Engineer: A phenylalanine on one of the target's helices lies against both helix 2 and helix 3 of our starting 91-residue minibinder. The target is a TIR domain-containing protein from Clostridium, possibly just one domain of it.

Target sequence: MKTYNIFISHAWDYNSDYYRLVEKLKNEPYFYFKNYSVPEHDALKTKTDKELEEALYRQIAPVSAVLIIAGMYYNHRKWIQKEIEIAQFYNKPIIVIKPWGAERLPSELNNFVQVNWQINSIVNAIKTYS

Starting binder: MNVRRLTKEEARRFLRRAMRKIRRGEKSLPEVAREIRSFIRSVEEAARERGISQDTILDVLFKLFRAFKNLDEELLEEVIEELERKYGLFR

Backbone model:
Amino acid sequence: MKTYNIFISHAWDYNSDYYRLVEKLKNEPYFYFKNYSVPEHDALKTKTDKELEEALYRQIAPVSAVLIIAGMYYNHRKWIQKEIEIAQFYNKPIIVIKPWGAERLPSELNNFVQVNWQINSIVNAIKTYS
Amino acid sequence: MNVRRLTKEEARRFLRRAMRKIRRGEKSLPEVAREIRSFIRSVEEAARERGISQDTILDVLFKLFRAFKNLDEELLEEVIEELERKYGLFR
Repeated sequence: MKTYNIFISHAWDYNSDYYRLVEKLKNEPYFYFKNYSVPEHDALKTKTDKELEEALYRQIAPVSAVLIIAGMYYNHRKWIQKEIEIAQFYNKPIIVIKPWGAERLPSELNNFVQVNWQINSIVNAIKTYS
Repeated sequence: MNVRRLTKEEARRFLRRAMRKIRRGEKSLPEVAREIRSFIRSVEEAARERGISQDTILDVLFKLFRAFKNLDEELLEEVIEELERKYGLFR
């Protein structure tokens, strides 16, 4: 039984889109994953940008897939872009999850694998590209 | 490129050439990351074989990432020296 090591975009905000995706993945039967995106320390509020970027690096380095929630991009461009940059440097597969009902993505996301906000599509992409 | 098959000098030439491609506008950072992918993986593998903790080797690889992102030759040299002196990973 394979367990998938995944990173889910969060931009250090951990908003409702993040938690909804986590819940969808947790509720999918016979799909086992480890979420490397969870903050490990309450002191994140006092960290410098360099320290936060290093923490992202440590979250992404061990994963087999990086999930980018496209709906978060416009409001969190700085940190989502850093997540993508790190994933690209480590050659991690990047799966962009389109907002429910949206047809248009930020142009910076056009060259990545894209899936709809639907659990079957997301899980199939994780399995295919890991 | 496997770190265990490279001398320090060969690794320096390889990595500096890769960084120059970005500096000259010939390639993007993601394109160059693909070129050095096997080197990065071999560093992780060599470290694991020697019992070096994942946290320790990730510190060095994070410096490598920053060196390429910022086109920082001094930091790149620091990384190369660390791979040799602290970890002995080159041929």

Analyst: That residue is target F89, and the site extends across target Y57 to a charged patch. Every structure and outcome here is a computed prediction, with nothing measured in a lab.

Engineer: What does S38G/L61Q/F65Y do to the binder? S38 has no stable contact, L61 meets target Y57, and F65 rests against target Y57, I86 and F89.

Analyst: Predicted affinity increases, making this variant the incumbent, the design that further swaps build on. Q61 and Y65 keep those contacts, and Y65 adds a hydrogen bond to target E53. Its hydroxyl may outweigh losses elsewhere, including binder I36's contact with target F89, though no swap is isolated.

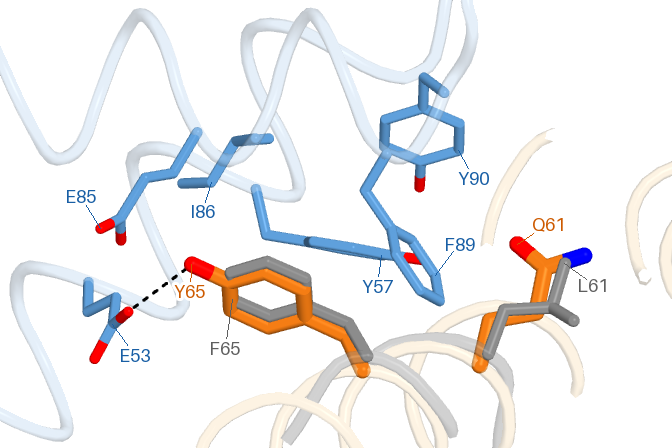
F65Y and L61Q near target E53, Y57 and F89, with old side chains gray, new ones orange and target residues blue. Each close-up shows one of several predicted models, with close polar atoms joined by dashes; the text goes by what most predictions agree on, which may be fewer bonds.

Engineer: How about P30Q/R37N/I40W? The old residues touch target Q88, N91 and F89, respectively.

Analyst: Predicted affinity decreases sharply, and no reliable binding pose emerges. Tryptophan may be too bulky beside target F89, or replacing proline may disturb the start of helix 2.

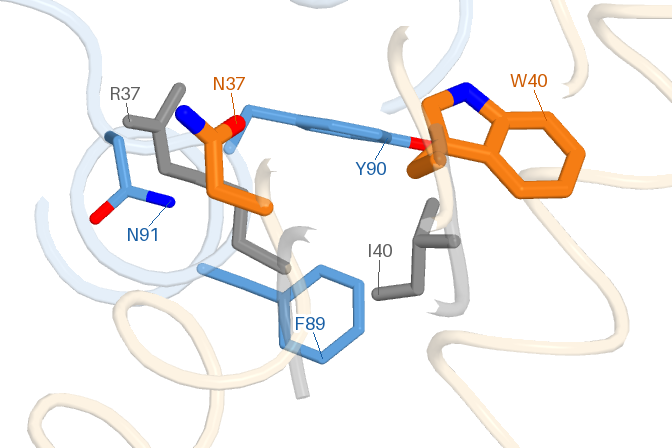
R37N and I40W beside target F89, Y90 and N91.

Engineer: And R37K/L58I/D59A? R37 touches target N91, L58 touches target R58, and D59 sits near the similarly charged target E54.

Analyst: Predicted affinity increases, and this becomes the incumbent. K37 still meets target N91, I58 reaches target Y57, R58 and A61, and A59 grazes target R58. Binder I36 regains target F89, while binder L29 and Y65 pick up target E85. Less repulsion and fuller packing could both contribute.

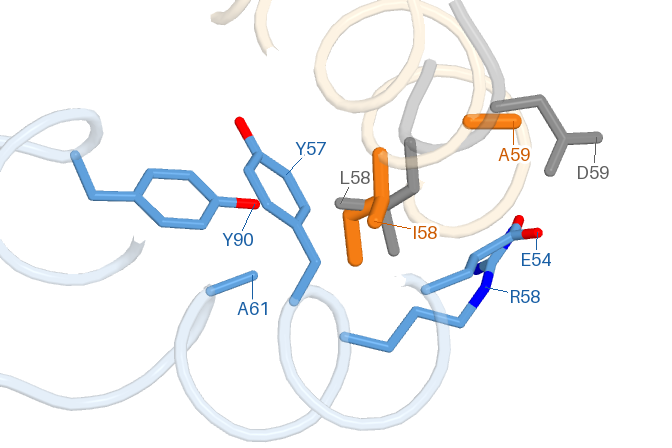
L58I and D59A with target E54, Y57, R58 and A61.

Engineer: In I36A/Y65S/R66L, I36 starts against target F89, and Y65 against target Y57, E85, I86 and F89. R66 forms a salt bridge with target E53, close to target K50.

Analyst: There is a large decrease in predicted affinity, with the binder's placement uncertain. Smaller side chains probably leave a hollow around target F89, and leucine cannot replace the salt bridge.

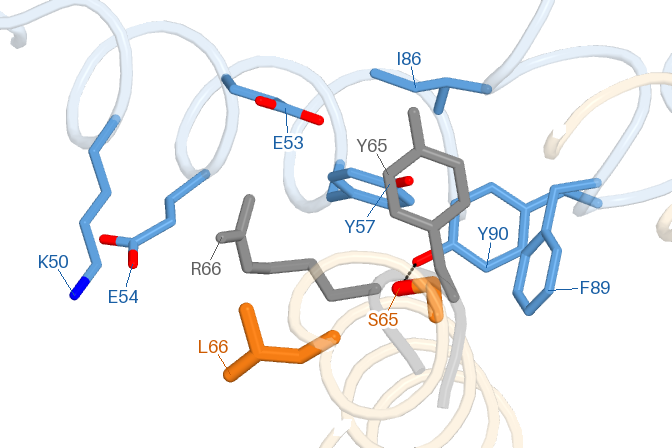
Y65S and R66L among target K50, E53, Y57 and F89.

Engineer: What about K37S/F62S/K69Y? K37 meets target N91, F62 covers target K50, E53, E54 and Y57, and K69 pairs with target E53 and E85.

Analyst: Predicted affinity decreases steeply, leaving no trustworthy pose. Losing a broad aromatic surface together with a positive charge between two glutamates is a plausible cause.

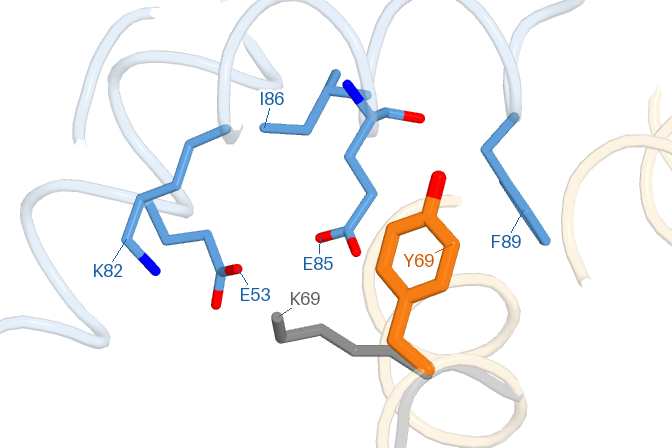
K69Y laid onto the incumbent's pose, near target E53, K82 and E85.

Engineer: K37G/E49Q/F62D changes K37 at target N91 and F62 at target Y57 again, plus E49, which has no lasting contact.

Analyst: The variant shows a strong decrease in predicted affinity and cannot be placed reliably. Aspartate would put negative charge beside target E53 and E54, and glycine may loosen helix 2.

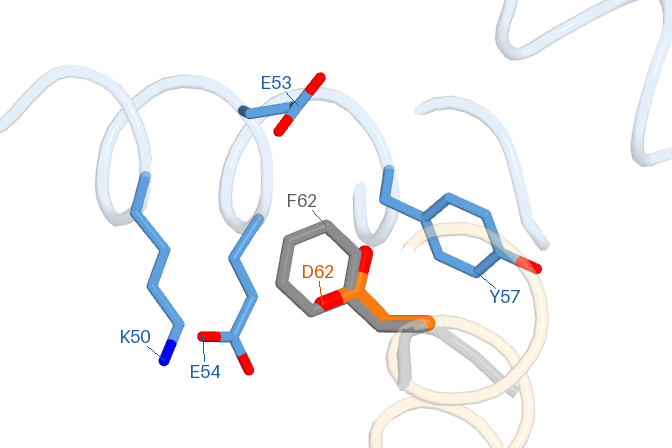
F62D superimposed on the incumbent's pose, beside target E53, E54 and Y57.

Engineer: Take I36V/I40V/Y65F. All three old residues touch target F89, and Y65 also hydrogen-bonds to target E85.

Analyst: Conservative as the swaps look, predicted affinity decreases greatly, and the pose is unresolved. Phenylalanine has no hydroxyl to offer, but it sits at the interface in the starting design, so the shorter valines may share the blame.

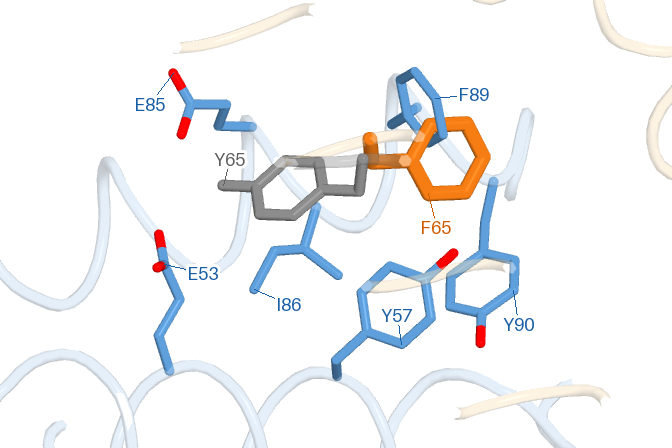
Y65F overlaid on the incumbent's pose, with target E53, E85 and F89.

Engineer: How does A33W/I36V/Y65D fare? These positions also surround target F89, and A33 has a backbone hydrogen bond with target N91.

Analyst: Predicted affinity decreases by a wide margin, without a dependable pose. Tryptophan likely crowds a close approach, while aspartate trades an aromatic ring for a charge near target E85.

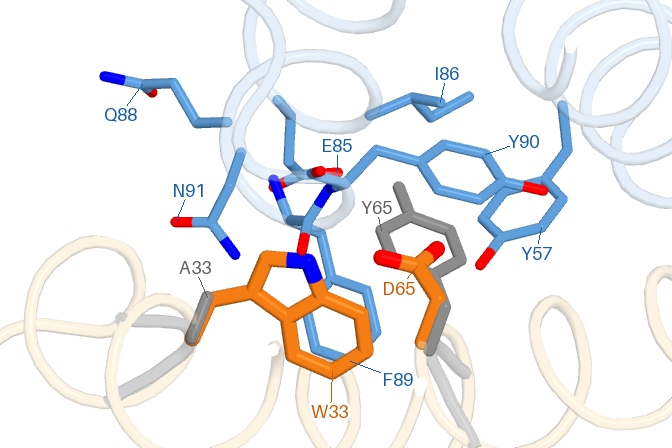
Y65D and A33W placed on the incumbent's pose, near target E85, F89 and N91.

Engineer: Consider F62W/R66K/K69Y. F62 lies against target Y57 and its neighbors, R66 pairs with target E53, and K69 with target E53 and E85.

Analyst: A large decrease in predicted affinity follows, and no clear arrangement appears. The bigger ring may fit poorly, lysine may miss arginine's reach, and tyrosine cannot form salt bridges.

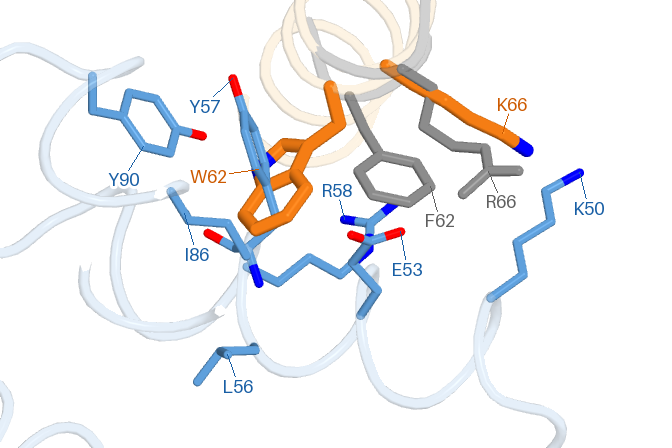
F62W and R66K laid onto the incumbent's pose, with target K50, E53 and Y57.

Engineer: What happens with I40L/T56D/E84D? I40 touches target F89, while the others have no consistent partner on the target.

Analyst: Predicted affinity increases, so this variant takes over as incumbent. L40 still meets target F89, neither aspartate makes steady contact, and binder F62 loses target K50. The contacts don't explain the gain.

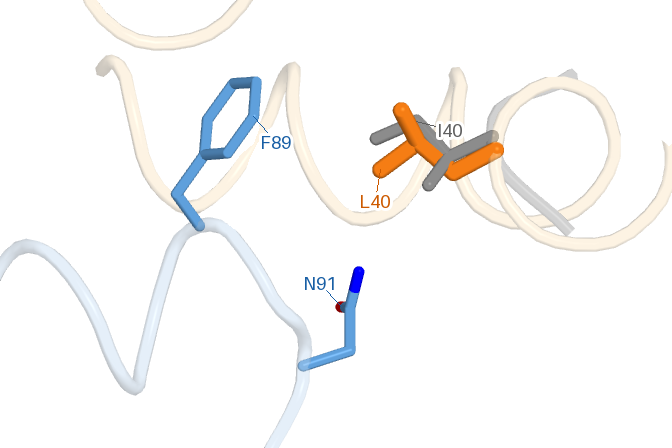
I40L beside target F89 and N91.

Engineer: And A33G/A47E/D55E? A33 meets target F89 and N91, A47 has no regular contact, and D55 forms a salt bridge with target R58.

Analyst: Here predicted affinity decreases sharply. G33 keeps the backbone bond to target N91 and E55 keeps the bridge, but G33 loses target F89. Binder Y65 leaves target Y57, and binder L40, Q61 and Y65 gain target Y90. The missing methyl group may let the interface shift, though the other swaps could matter.

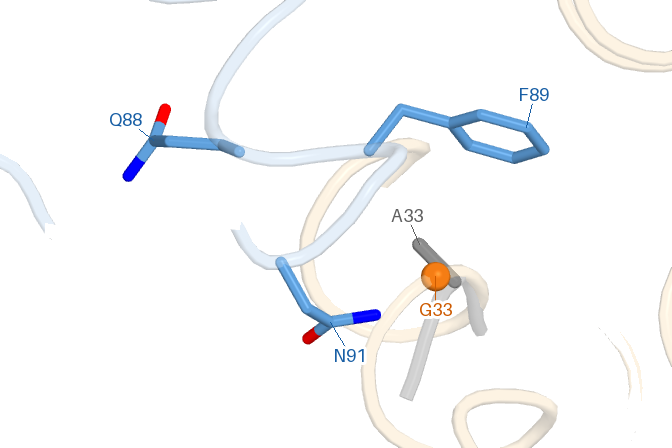
A33G near target Q88, F89 and N91.

Engineer: With D55N/F62Y/L64R, we change the partner of target R58, the ring on target E53, E54 and Y57, and a leucine that just brushes target F89.

Analyst: Predicted affinity decreases heavily, and the binder finds no convincing position. Asparagine gives up the charge pairing, and arginine may suit the nonpolar surroundings of target F89 poorly.

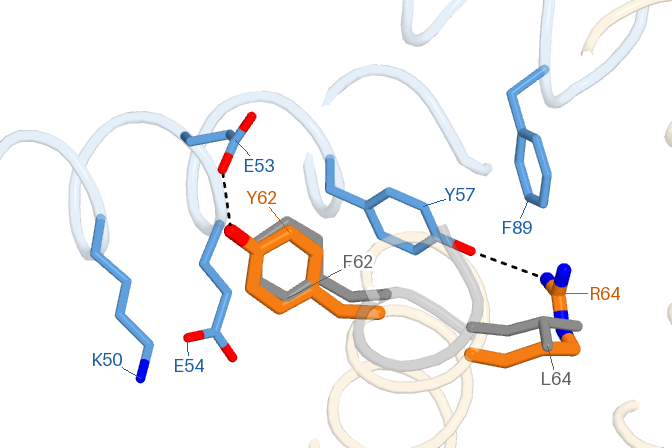
F62Y and L64R with target E53, E54, Y57 and F89.

Engineer: What of L40S/R66D/K69N? L40 rests on target F89, R66 bridges to target E53, and K69 to target E53 and E85.

Analyst: The decrease in predicted affinity is large, and the binder docks differently. S40 has no stable contact, D66 meets target G71, and N69 touches target P99 and hydrogen-bonds to the backbone of target W100. Losing both positive charges and a nonpolar contact probably undermines the original site.

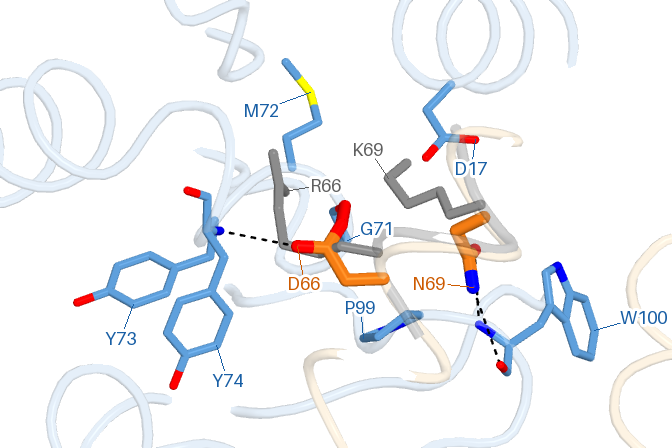
K69N and R66D near target G71, P99 and W100, with the old binder laid onto the new pose.

Engineer: How about A33G/L40S/K69R? A33 and L40 both contact target F89, and K69 links target E53 and E85.

Analyst: Predicted affinity decreases greatly, with no credible pose. Arginine preserves the charge, so I suspect thinner packing on target F89, although the effects can't be separated.

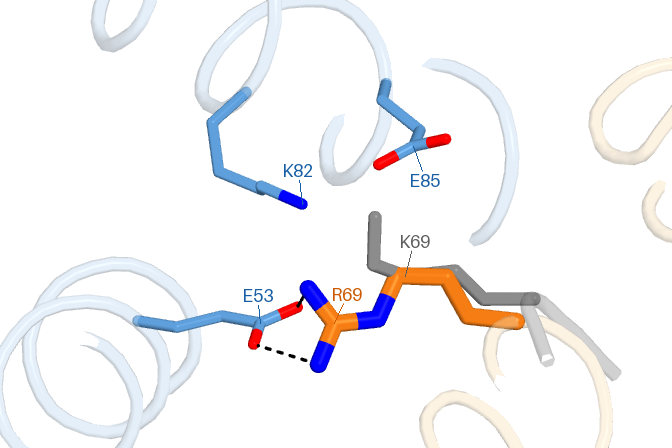
K69R among target E53, K82 and E85.

Engineer: In L29W/A33G/D55G, L29 starts on target E85 and F89, A33 on target F89 and N91, and D55 paired with target R58.

Analyst: This brings a steep decrease in predicted affinity and leaves the placement in doubt. The glycines remove packing and a salt bridge and may weaken both helices, while tryptophan may not fit.

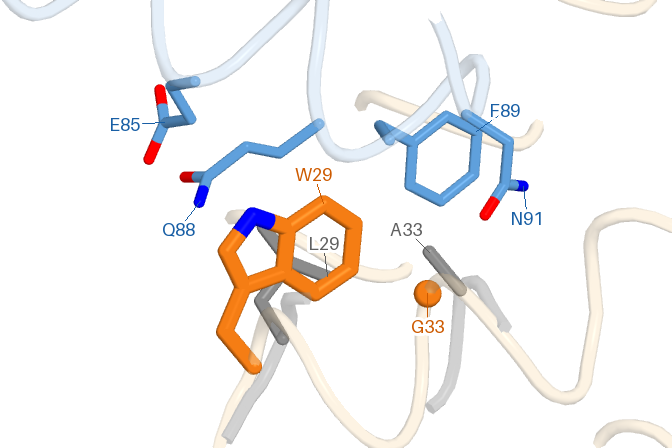
L29W and A33G overlaid on the incumbent's pose, near target E85, F89 and N91.

Engineer: And A33L/I36Y/Y65W? All three positions touch target F89, and Y65 now hydrogen-bonds to both target E53 and E85.

Analyst: Predicted affinity decreases strongly, and no pose is dependable. Enlarging all three probably overfills the space around target F89, and tryptophan cannot reproduce the hydroxyl's bonding.

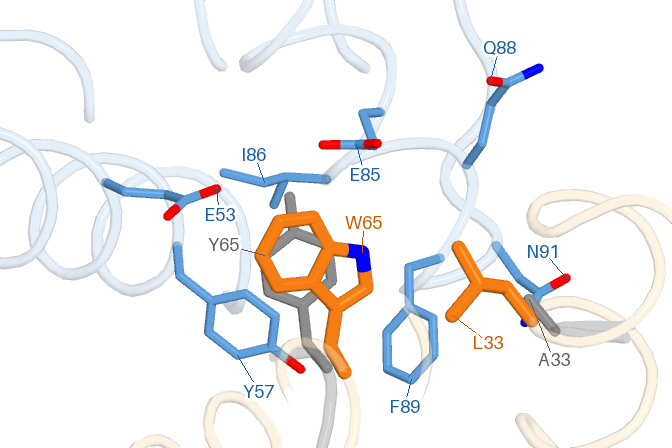
Y65W and A33L superimposed on the incumbent's pose, with target E53, E85 and F89.

Engineer: Which design comes out best overall?

Analyst: The incumbent carrying R37K/S38G/I40L/T56D/L58I/D59A/L61Q/F65Y/E84D. Its predicted affinity is far above the start's, and its interface is modelled with confidence.

Final binder: MNVRRLTKEEARRFLRRAMRKIRRGEKSLPEVAREIKGFLRSVEEAARERGISQDDIIAVQFKLYRAFKNLDEELLEEVIEELDRKYGLFR

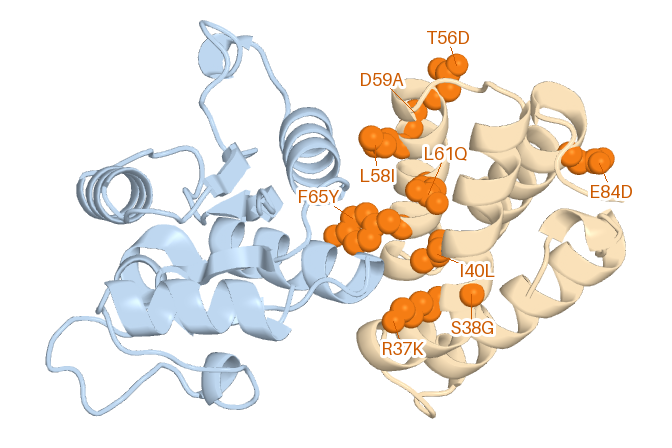
The final complex, with the target pale blue, the binder pale orange and side chains that differ from the start as orange spheres.

Engineer: So what does this target want from a binder?

Analyst: The predictions favor a fitted nonpolar cradle for target F89, made by binder L29, I36, L40 and F68, with a small alanine at 33. They favor tyrosine at binder 65, its ring against target Y57, I86 and F89 and its hydroxyl reaching target E53 and E85. Binder I58, Q61 and F62 cover target Y57, with Q61 also hydrogen-bonding to target Y90.

The favored charges are complementary: binder R66 and K69 at target E53, K69 also at target E85, binder D55 at target R58, and a neutral binder 59 near target E54. Because the swaps come in groups, each preference is an inference. Still, the predictions argue against hollowing out or overfilling the cradle, replacing binder F62, and giving up those salt bridges.